# Substitutions in a nanobody against a GCN5-related N-acetyltransferase

The starting design is a nanobody with this sequence: EVQLVESGGGLVQPGGSLRLSCAASGFIFKYYVMSWVRQAPGKGLEWIGRIDPASNTYYNPSLKSLVTISRDNSKNTLYLQMNSLRAEDTATYYCARVSPDLYEPAYWGQGTTVTVSS

Its target is a GCN5-related N-acetyltransferase from Eubacteriales: MMKLRLRPCKREDGREVMKWFSDERQMRMWCRDGFTFPLTDGQMDNYYAELERDSRAWGFTALDEDGKPVGSFKMAAADYEADSVHMGYIVLAPEVRGRGVGQQMVSMAVTYAVELLGMKRVTLKVFDCNPGAKHCYEKVGFREEEYRKEDFPYREEMWGNSLMAYNRR

This is the structural model for those sequences.
Amino acid sequence: MMKLRLRPCKREDGREVMKWFSDERQMRMWCRDGFTFPLTDGQMDNYYAELERDSRAWGFTALDEDGKPVGSFKMAAADYEADSVHMGYIVLAPEVRGRGVGQQMVSMAVTYAVELLGMKRVTLKVFDCNPGAKHCYEKVGFREEEYRKEDFPYREEMWGNSLMAYNRR
Amino acid sequence: EVQLVESGGGLVQPGGSLRLSCAASGFIFKYYVMSWVRQAPGKGLEWIGRIDPASNTYYNPSLKSLVTISRDNSKNTLYLQMNSLRAEDTATYYCARVSPDLYEPAYWGQGTTVTVSS
């Protein structure tokens, strides 16, 4: 099994992340309407610059054993009164998909949030058109708390959306 | 540093039309989803709709026939066109920049008040 390492994101990671989408549909499952397809250097630079300025958000890049970027995610909307944080923009490089890497990365992210940041609750959202991701999150210990059947229109499709949470005991 | 300034509110007769504007600064406007929200006196917030960076629009179904959201990325301006106004459309109207992660406003304007009265 591949051994992942996490590090804080850096702006040049955007050049790798933008390559990880084969089409607009895959990109929309990642970002909803938050970016314009195709992704551009300018859009990725803006995304990372905003992370640098936000004291309640952090970006992470997952590396393989050779130091190659293979995953990306952010923690956002940290709430120190409620001890909760939202995890978003979770994506893997195509070559490592379907091999348990996503489960490992998300598990490491939860451990970081709970053990280092002291969070009691980690949330994320996943579209119902992406059941593989939902299963991955369930295996980590996330449980669905809410489901909205008609949340995001994409062309002639209408995607439902699950709010999932990992709650520490 | 993020600033959103609404304008164009005022008194309008029932059946009338009004166009609201939102001037944005402090961020690269063309990269962001923008939204309109309103709050009638004594009521909670009501989502009107949103517009993505590519100008695709999504509306509250109960308001869809009454409103049109548009944007001019070259002028960093968001617009709300309202038609066939009724007394129940009296509210403070807010422009907002939306967080795609939480899907809720992250930055708000001060609002502009629309009063629909005979």

All structures and binding effects here are computed, not measured. Numbering is sequential along each chain and follows no antibody scheme.

All three binding loops meet the target. In CDR1, binder Y31 and Y32 lie against helical target residues G42, Q43, N46 and E50. In CDR2, binder R50 forms a salt bridge with D33 in a target loop. In CDR3, binder R97 and D101 pair with target E50 and K74, respectively.

## Step 1

Problem: What happens with Y31→N and Y32→N in the binder's CDR1?

Solution: The result is a far poorer predicted binder. Binder Y31 rests against target G42, Q43 and N46, while Y32 hydrogen-bonds to target N46 and E50. The variant has no reliable pose, perhaps because asparagines cannot cover the surface that the rings do.

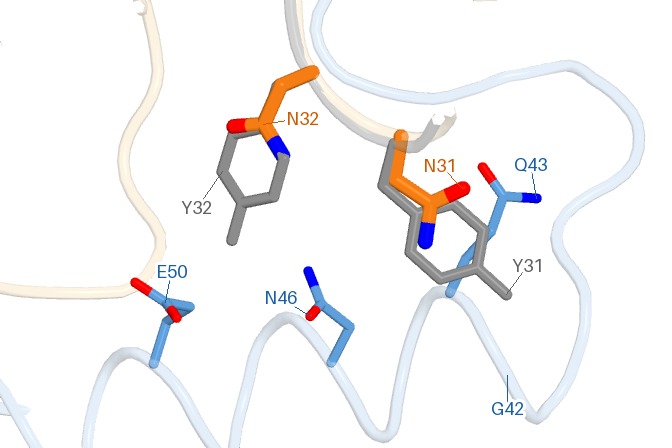
Y31→N and Y32→N are overlaid on the earlier pose, with old side chains gray, new ones orange, and target G42, Q43, N46 and E50 blue. The close-ups each come from a single predicted structure, whose polar contacts are dashed; the discussion ignores those that don't recur across predictions.

## Step 2

Problem: How do D101→Y and L102→Y in CDR3 fare?

Solution: They are predicted to weaken binding greatly. Binder D101 contacts target K74, A76 and H86, and L102 meets target A77, H86 and K125. Losing the salt bridge or adding bulk could each explain why the variant cannot be placed confidently.

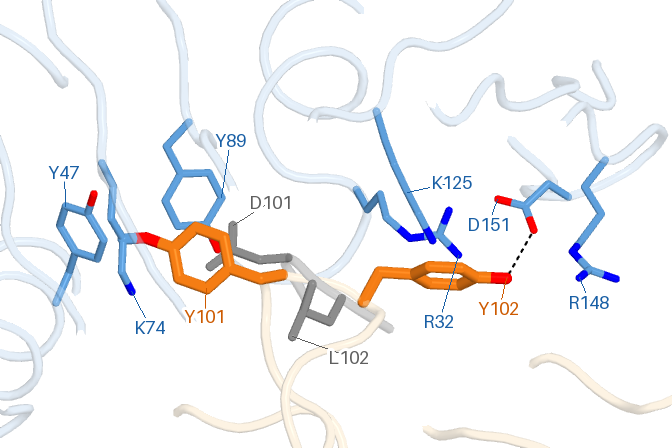
D101→Y and L102→Y appear with target residues including K74, Y89 and K125.

## Step 3

Problem: What does Y31→N do alone?

Solution: It brings a large predicted loss. Even with binder Y32 intact, the pose becomes uncertain, suggesting that the fit of Y31 against the target helix matters in itself.

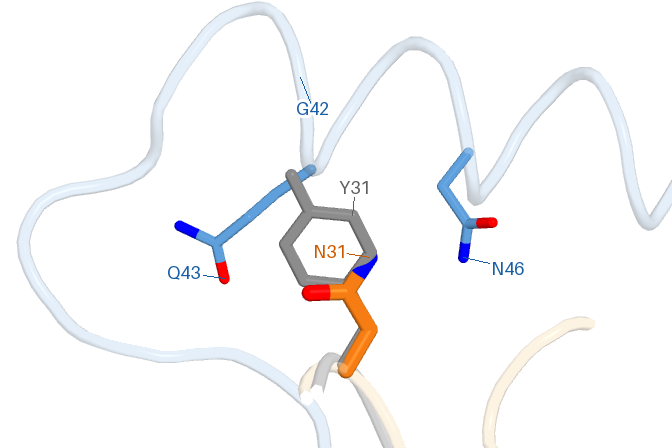
Y31→N is overlaid on the earlier pose beside target G42, Q43 and N46.

## Step 4

Problem: What follows from Y32→F in CDR1?

Solution: This substitution is predicted to impair binding severely. Phenylalanine keeps the ring but lacks the hydroxyl for hydrogen bonding to target N46 and E50. No dependable pose emerges, so those bonds may matter in the design as it stands.

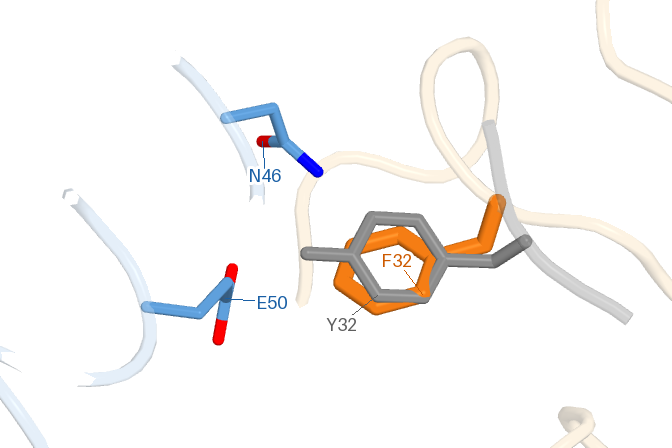
Y32→F is shown with target N46 and E50.

## Step 5

Problem: How does the binder respond to Y31→K?

Solution: Predicted binding is much weaker. Lysine is long, flexible and charged, and probably cannot replace a flat ring against target G42, Q43 and N46. Its own contacts are uncertain.

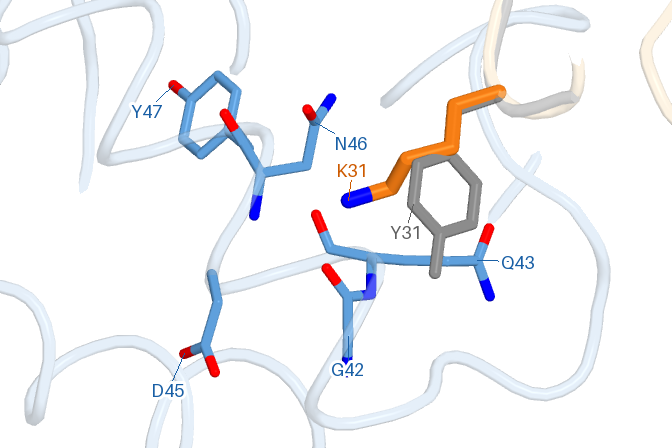
Y31→K is overlaid on the earlier pose near target G42, Q43, D45, N46 and Y47.

## Step 6

Problem: What comes of V33→R in CDR1 with A54→L in CDR2?

Solution: The pair is predicted to be very harmful. Binder V33 sits against target D33, and A54 grazes target T36. Arginine could in principle pair with the aspartate, but no convincing pose appears. Either larger side chain may crowd this target loop.

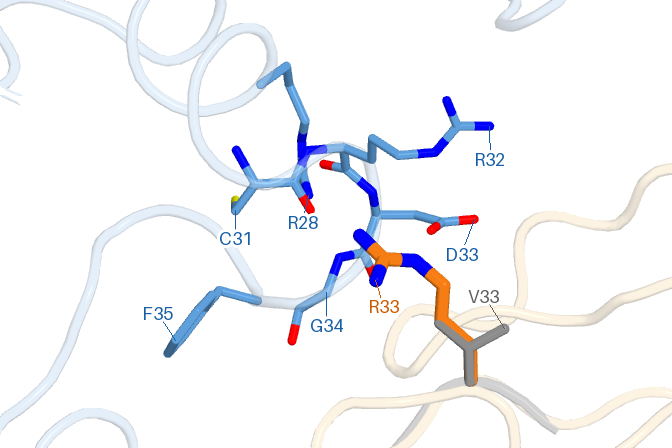
V33→R is overlaid on the earlier pose near target C31, R32, D33 and G34.

## Step 7

Problem: What is the effect of R97→H in CDR3?

Solution: A large predicted loss follows. Binder R97 forms a salt bridge with target E50, which the shorter, mostly neutral histidine is unlikely to preserve. The variant's placement is unresolved.

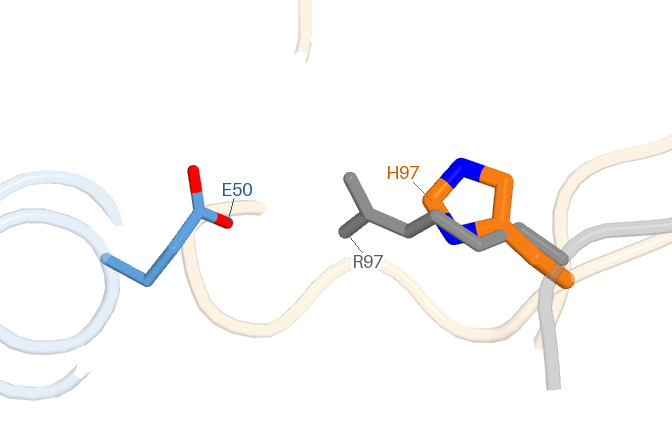
R97→H is overlaid on the earlier pose beside target E50.

## Step 8

Problem: How does V33→R fare alongside D101→W in CDR3?

Solution: The variant is a much poorer predicted binder. Tryptophan removes the charge that pairs with target K74, while arginine adds bulk beside target D33. With two substitutions and no trustworthy pose, neither can be singled out.

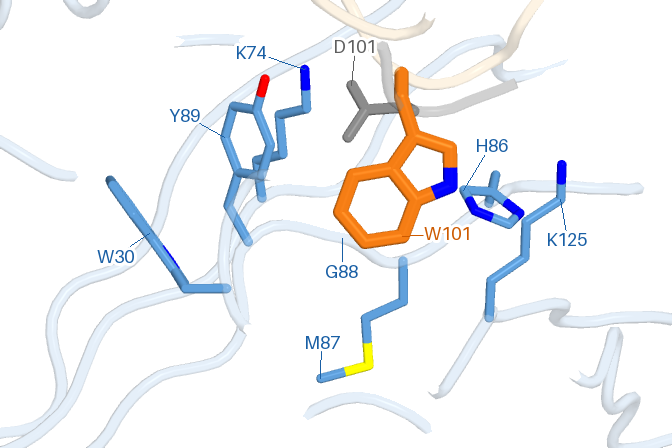
D101→W appears with target residues including K74, H86, Y89 and K125.

## Step 9

Problem: What happens with Y31→F?

Solution: It is predicted to weaken binding sharply. The ring survives, yet the pose is doubtful. This points to a role for the hydroxyl, though the contacts do not explain it: binder Y31 shows only packing against the target.

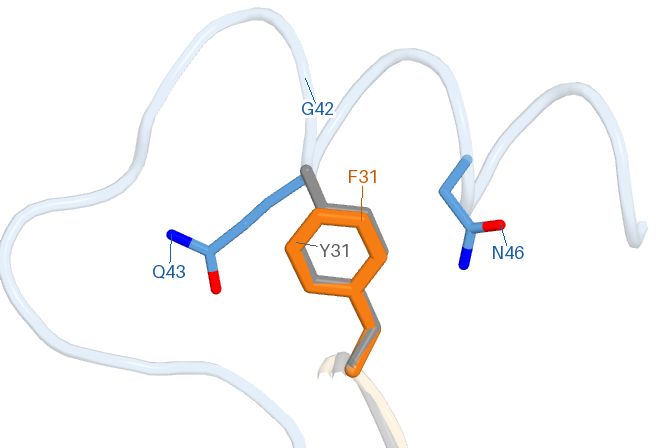
Y31→F is overlaid on the earlier pose beside target G42, Q43 and N46.

## Step 10

Problem: What does R50→M in CDR2 do?

Solution: It is predicted to be strongly harmful. Binder R50 pairs with target D33 but also lies near the positive target R32. Methionine removes both attraction and repulsion and leaves no reliable pose, suggesting that the salt bridge counts for more.

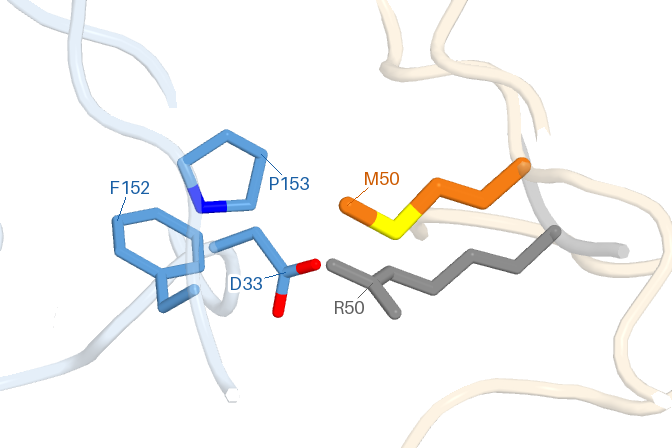
R50→M is shown with target D33, F152 and P153.

## Step 11

Problem: How do I28→A and Y32→F in CDR1 fare together?

Solution: They give a large predicted loss. Binder I28 only brushes target N46, and the variant's contacts are uncertain. Y32→F alone does similar predicted harm in this background, so the alanine's effect is unknown.

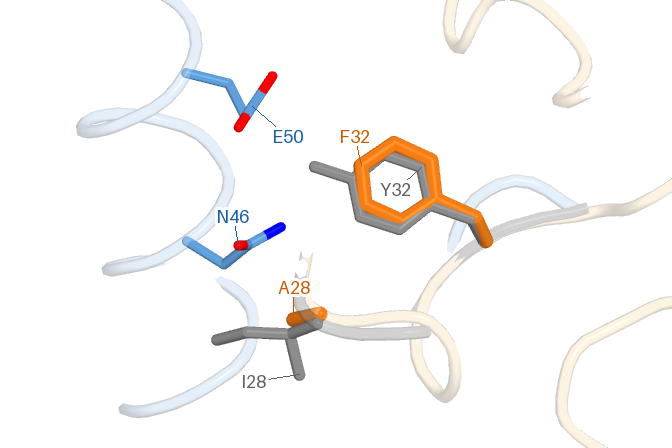
I28→A and Y32→F are overlaid on the earlier pose near target N46 and E50.

## Step 12

Problem: What follows from I28→Q alone?

Solution: Binding is predicted to be badly impaired, and the pose is unresolved. The faint contact between binder I28 and target N46 does not explain this. The hydrophobic isoleucine may help shape CDR1.

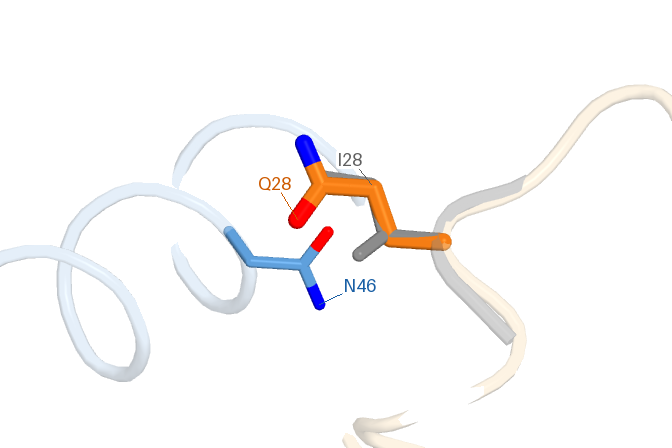
I28→Q is overlaid on the earlier pose beside target N46.

## Step 13

Problem: What comes of Y32→D in CDR1 with R97→S in CDR3?

Solution: This is a far poorer predicted binder. Both original residues engage target E50. Serine gives up the salt bridge and aspartate may repel the glutamate, though there is no firm pose to confirm it. The starting design remains the running best.

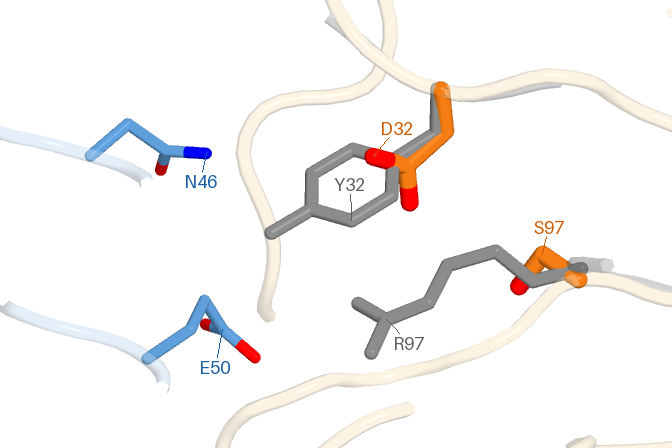
Y32→D and R97→S are overlaid on the earlier pose near target N46 and E50.

## Step 14

Problem: What is the effect of S99→D in CDR3?

Solution: It is predicted to improve binding and joins the running best. Binder S99 has no consistent target contact, whereas D99 lightly touches target Y89. So small a contact explains little, although longer-range attraction to target K74 might contribute.

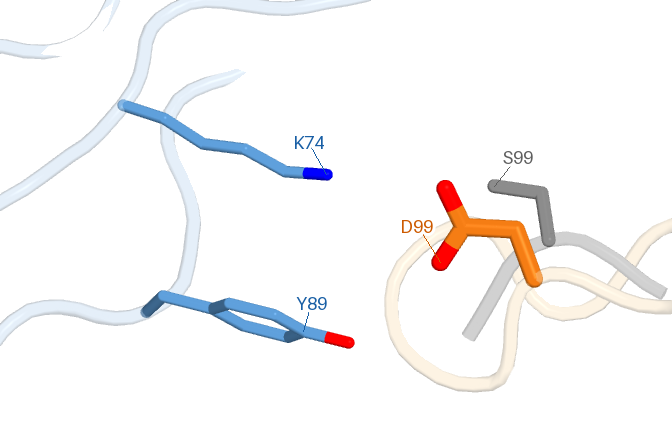
S99→D is shown with target K74 and Y89.

## Step 15

Problem: With D99 in place, how do D52→S and A54→G in CDR2 fare?

Solution: They bring a predicted gain, and both are carried forward. Binder S52 still lies against target D33, and G54 still skims target T36. Binder P53 now meets target G34, and binder Y58 reaches target D33. Smaller side chains and less negative charge may let CDR2 settle closer, but neither substitution is tested alone.

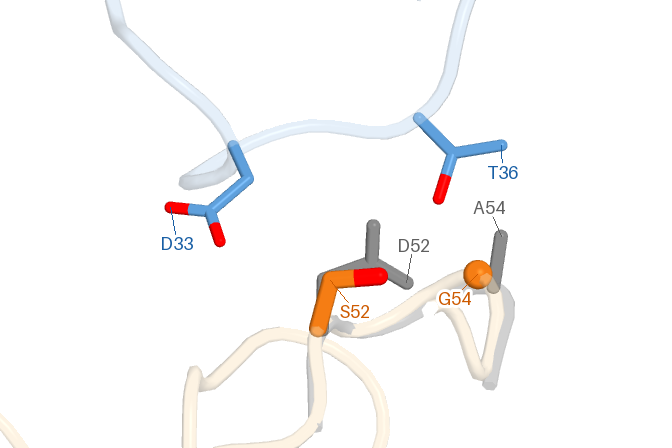
D52→S and A54→G appear with target D33 and T36.

## Step 16

Problem: What do Y32→F in CDR1 and P100→I in CDR3 do to the running best?

Solution: Together they are predicted to strengthen binding, and both are kept. Binder F32 packs against target N46 and E50 in place of hydrogen bonding. Binder I100 retains proline's backbone hydrogen bond to target Y89 and adds packing there, as suits a hydrophobic side chain beside a ring.

Elsewhere, binder Y58 gains contact with target F152, and binder Y103 hydrogen-bonds to the backbone of target C31 and G34. Binder V33 loses its contact with target D33. Since Y32→F alone is a predicted loss in step 4, I100 or the earlier substitutions may compensate for the missing hydroxyl.

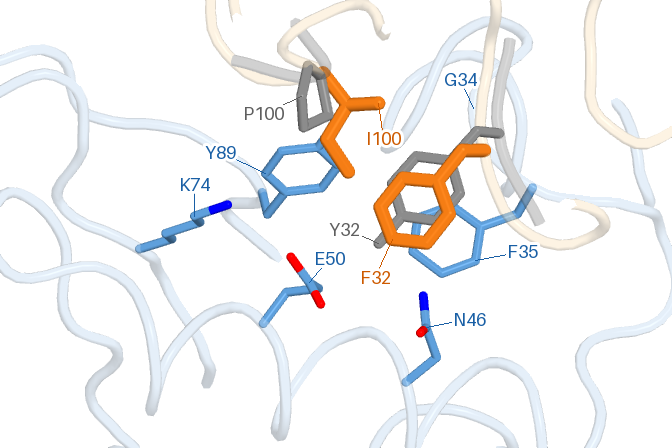
Y32→F and P100→I appear with target residues including N46, E50 and Y89.

## Step 17

Problem: How does the running best respond to R97→Y?

Solution: The predicted loss is large, and the substitution is dropped. Like histidine, tyrosine yields no dependable pose, probably because it cannot maintain the salt bridge to target E50.

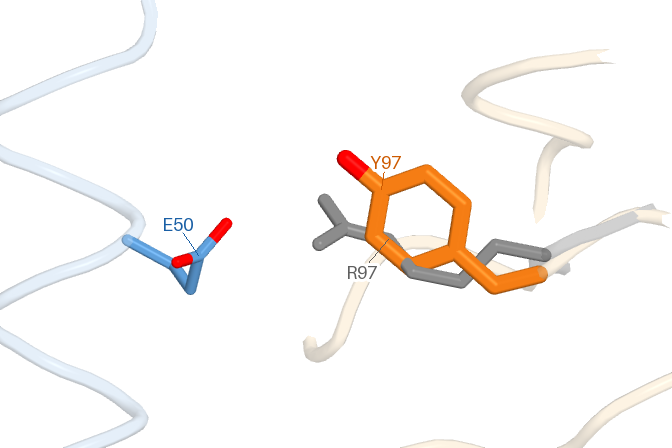
R97→Y is overlaid on the earlier pose beside target E50.

## What this target wants from a binder

The best design comes from step 16. It carries Y32→F, D52→S, A54→G, S99→D and P100→I, and is a far better predicted binder than the start, with a confidently modelled interface.

Its sequence is: EVQLVESGGGLVQPGGSLRLSCAASGFIFKYFVMSWVRQAPGKGLEWIGRISPGSNTYYNPSLKSLVTISRDNSKNTLYLQMNSLRAEDTATYYCARVDIDLYEPAYWGQGTTVTVSS

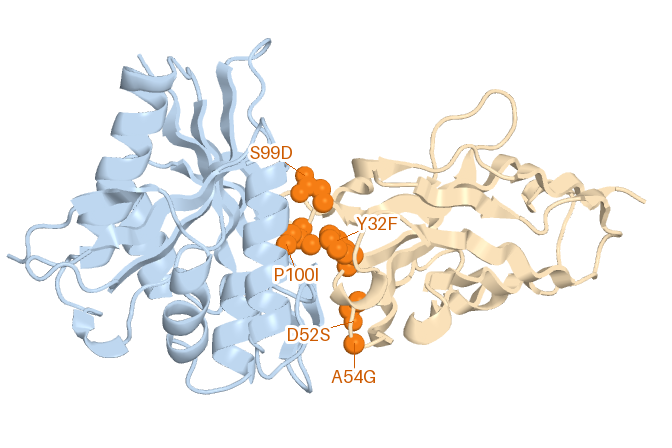
The final complex shows the target in pale blue and the binder in pale orange, with substituted side chains as orange spheres.

The predictions favor complementary charges: binder R50 against target D33, R97 against target E50, and D101 against target K74. Single substitutions support both arginines, while the evidence for D101 comes only from paired ones.

Along the target helix, they favor tyrosine at binder position 31, isoleucine at 28 and an aromatic ring at 32, where phenylalanine succeeds only alongside other substitutions. Near target Y89, they favor binder D99 and a hydrophobic I100, with L102 retained against target A77 and H86. Around target D33, small residues at binder positions 52 and 54 are favored as a pair, with Y58 and Y103 supplying packing and Y103 adding hydrogen bonds.

The predictions argue against removing the salt bridges, replacing binder Y31, or adding bulk jointly at binder positions 33 and 54, 33 and 101, or 101 and 102.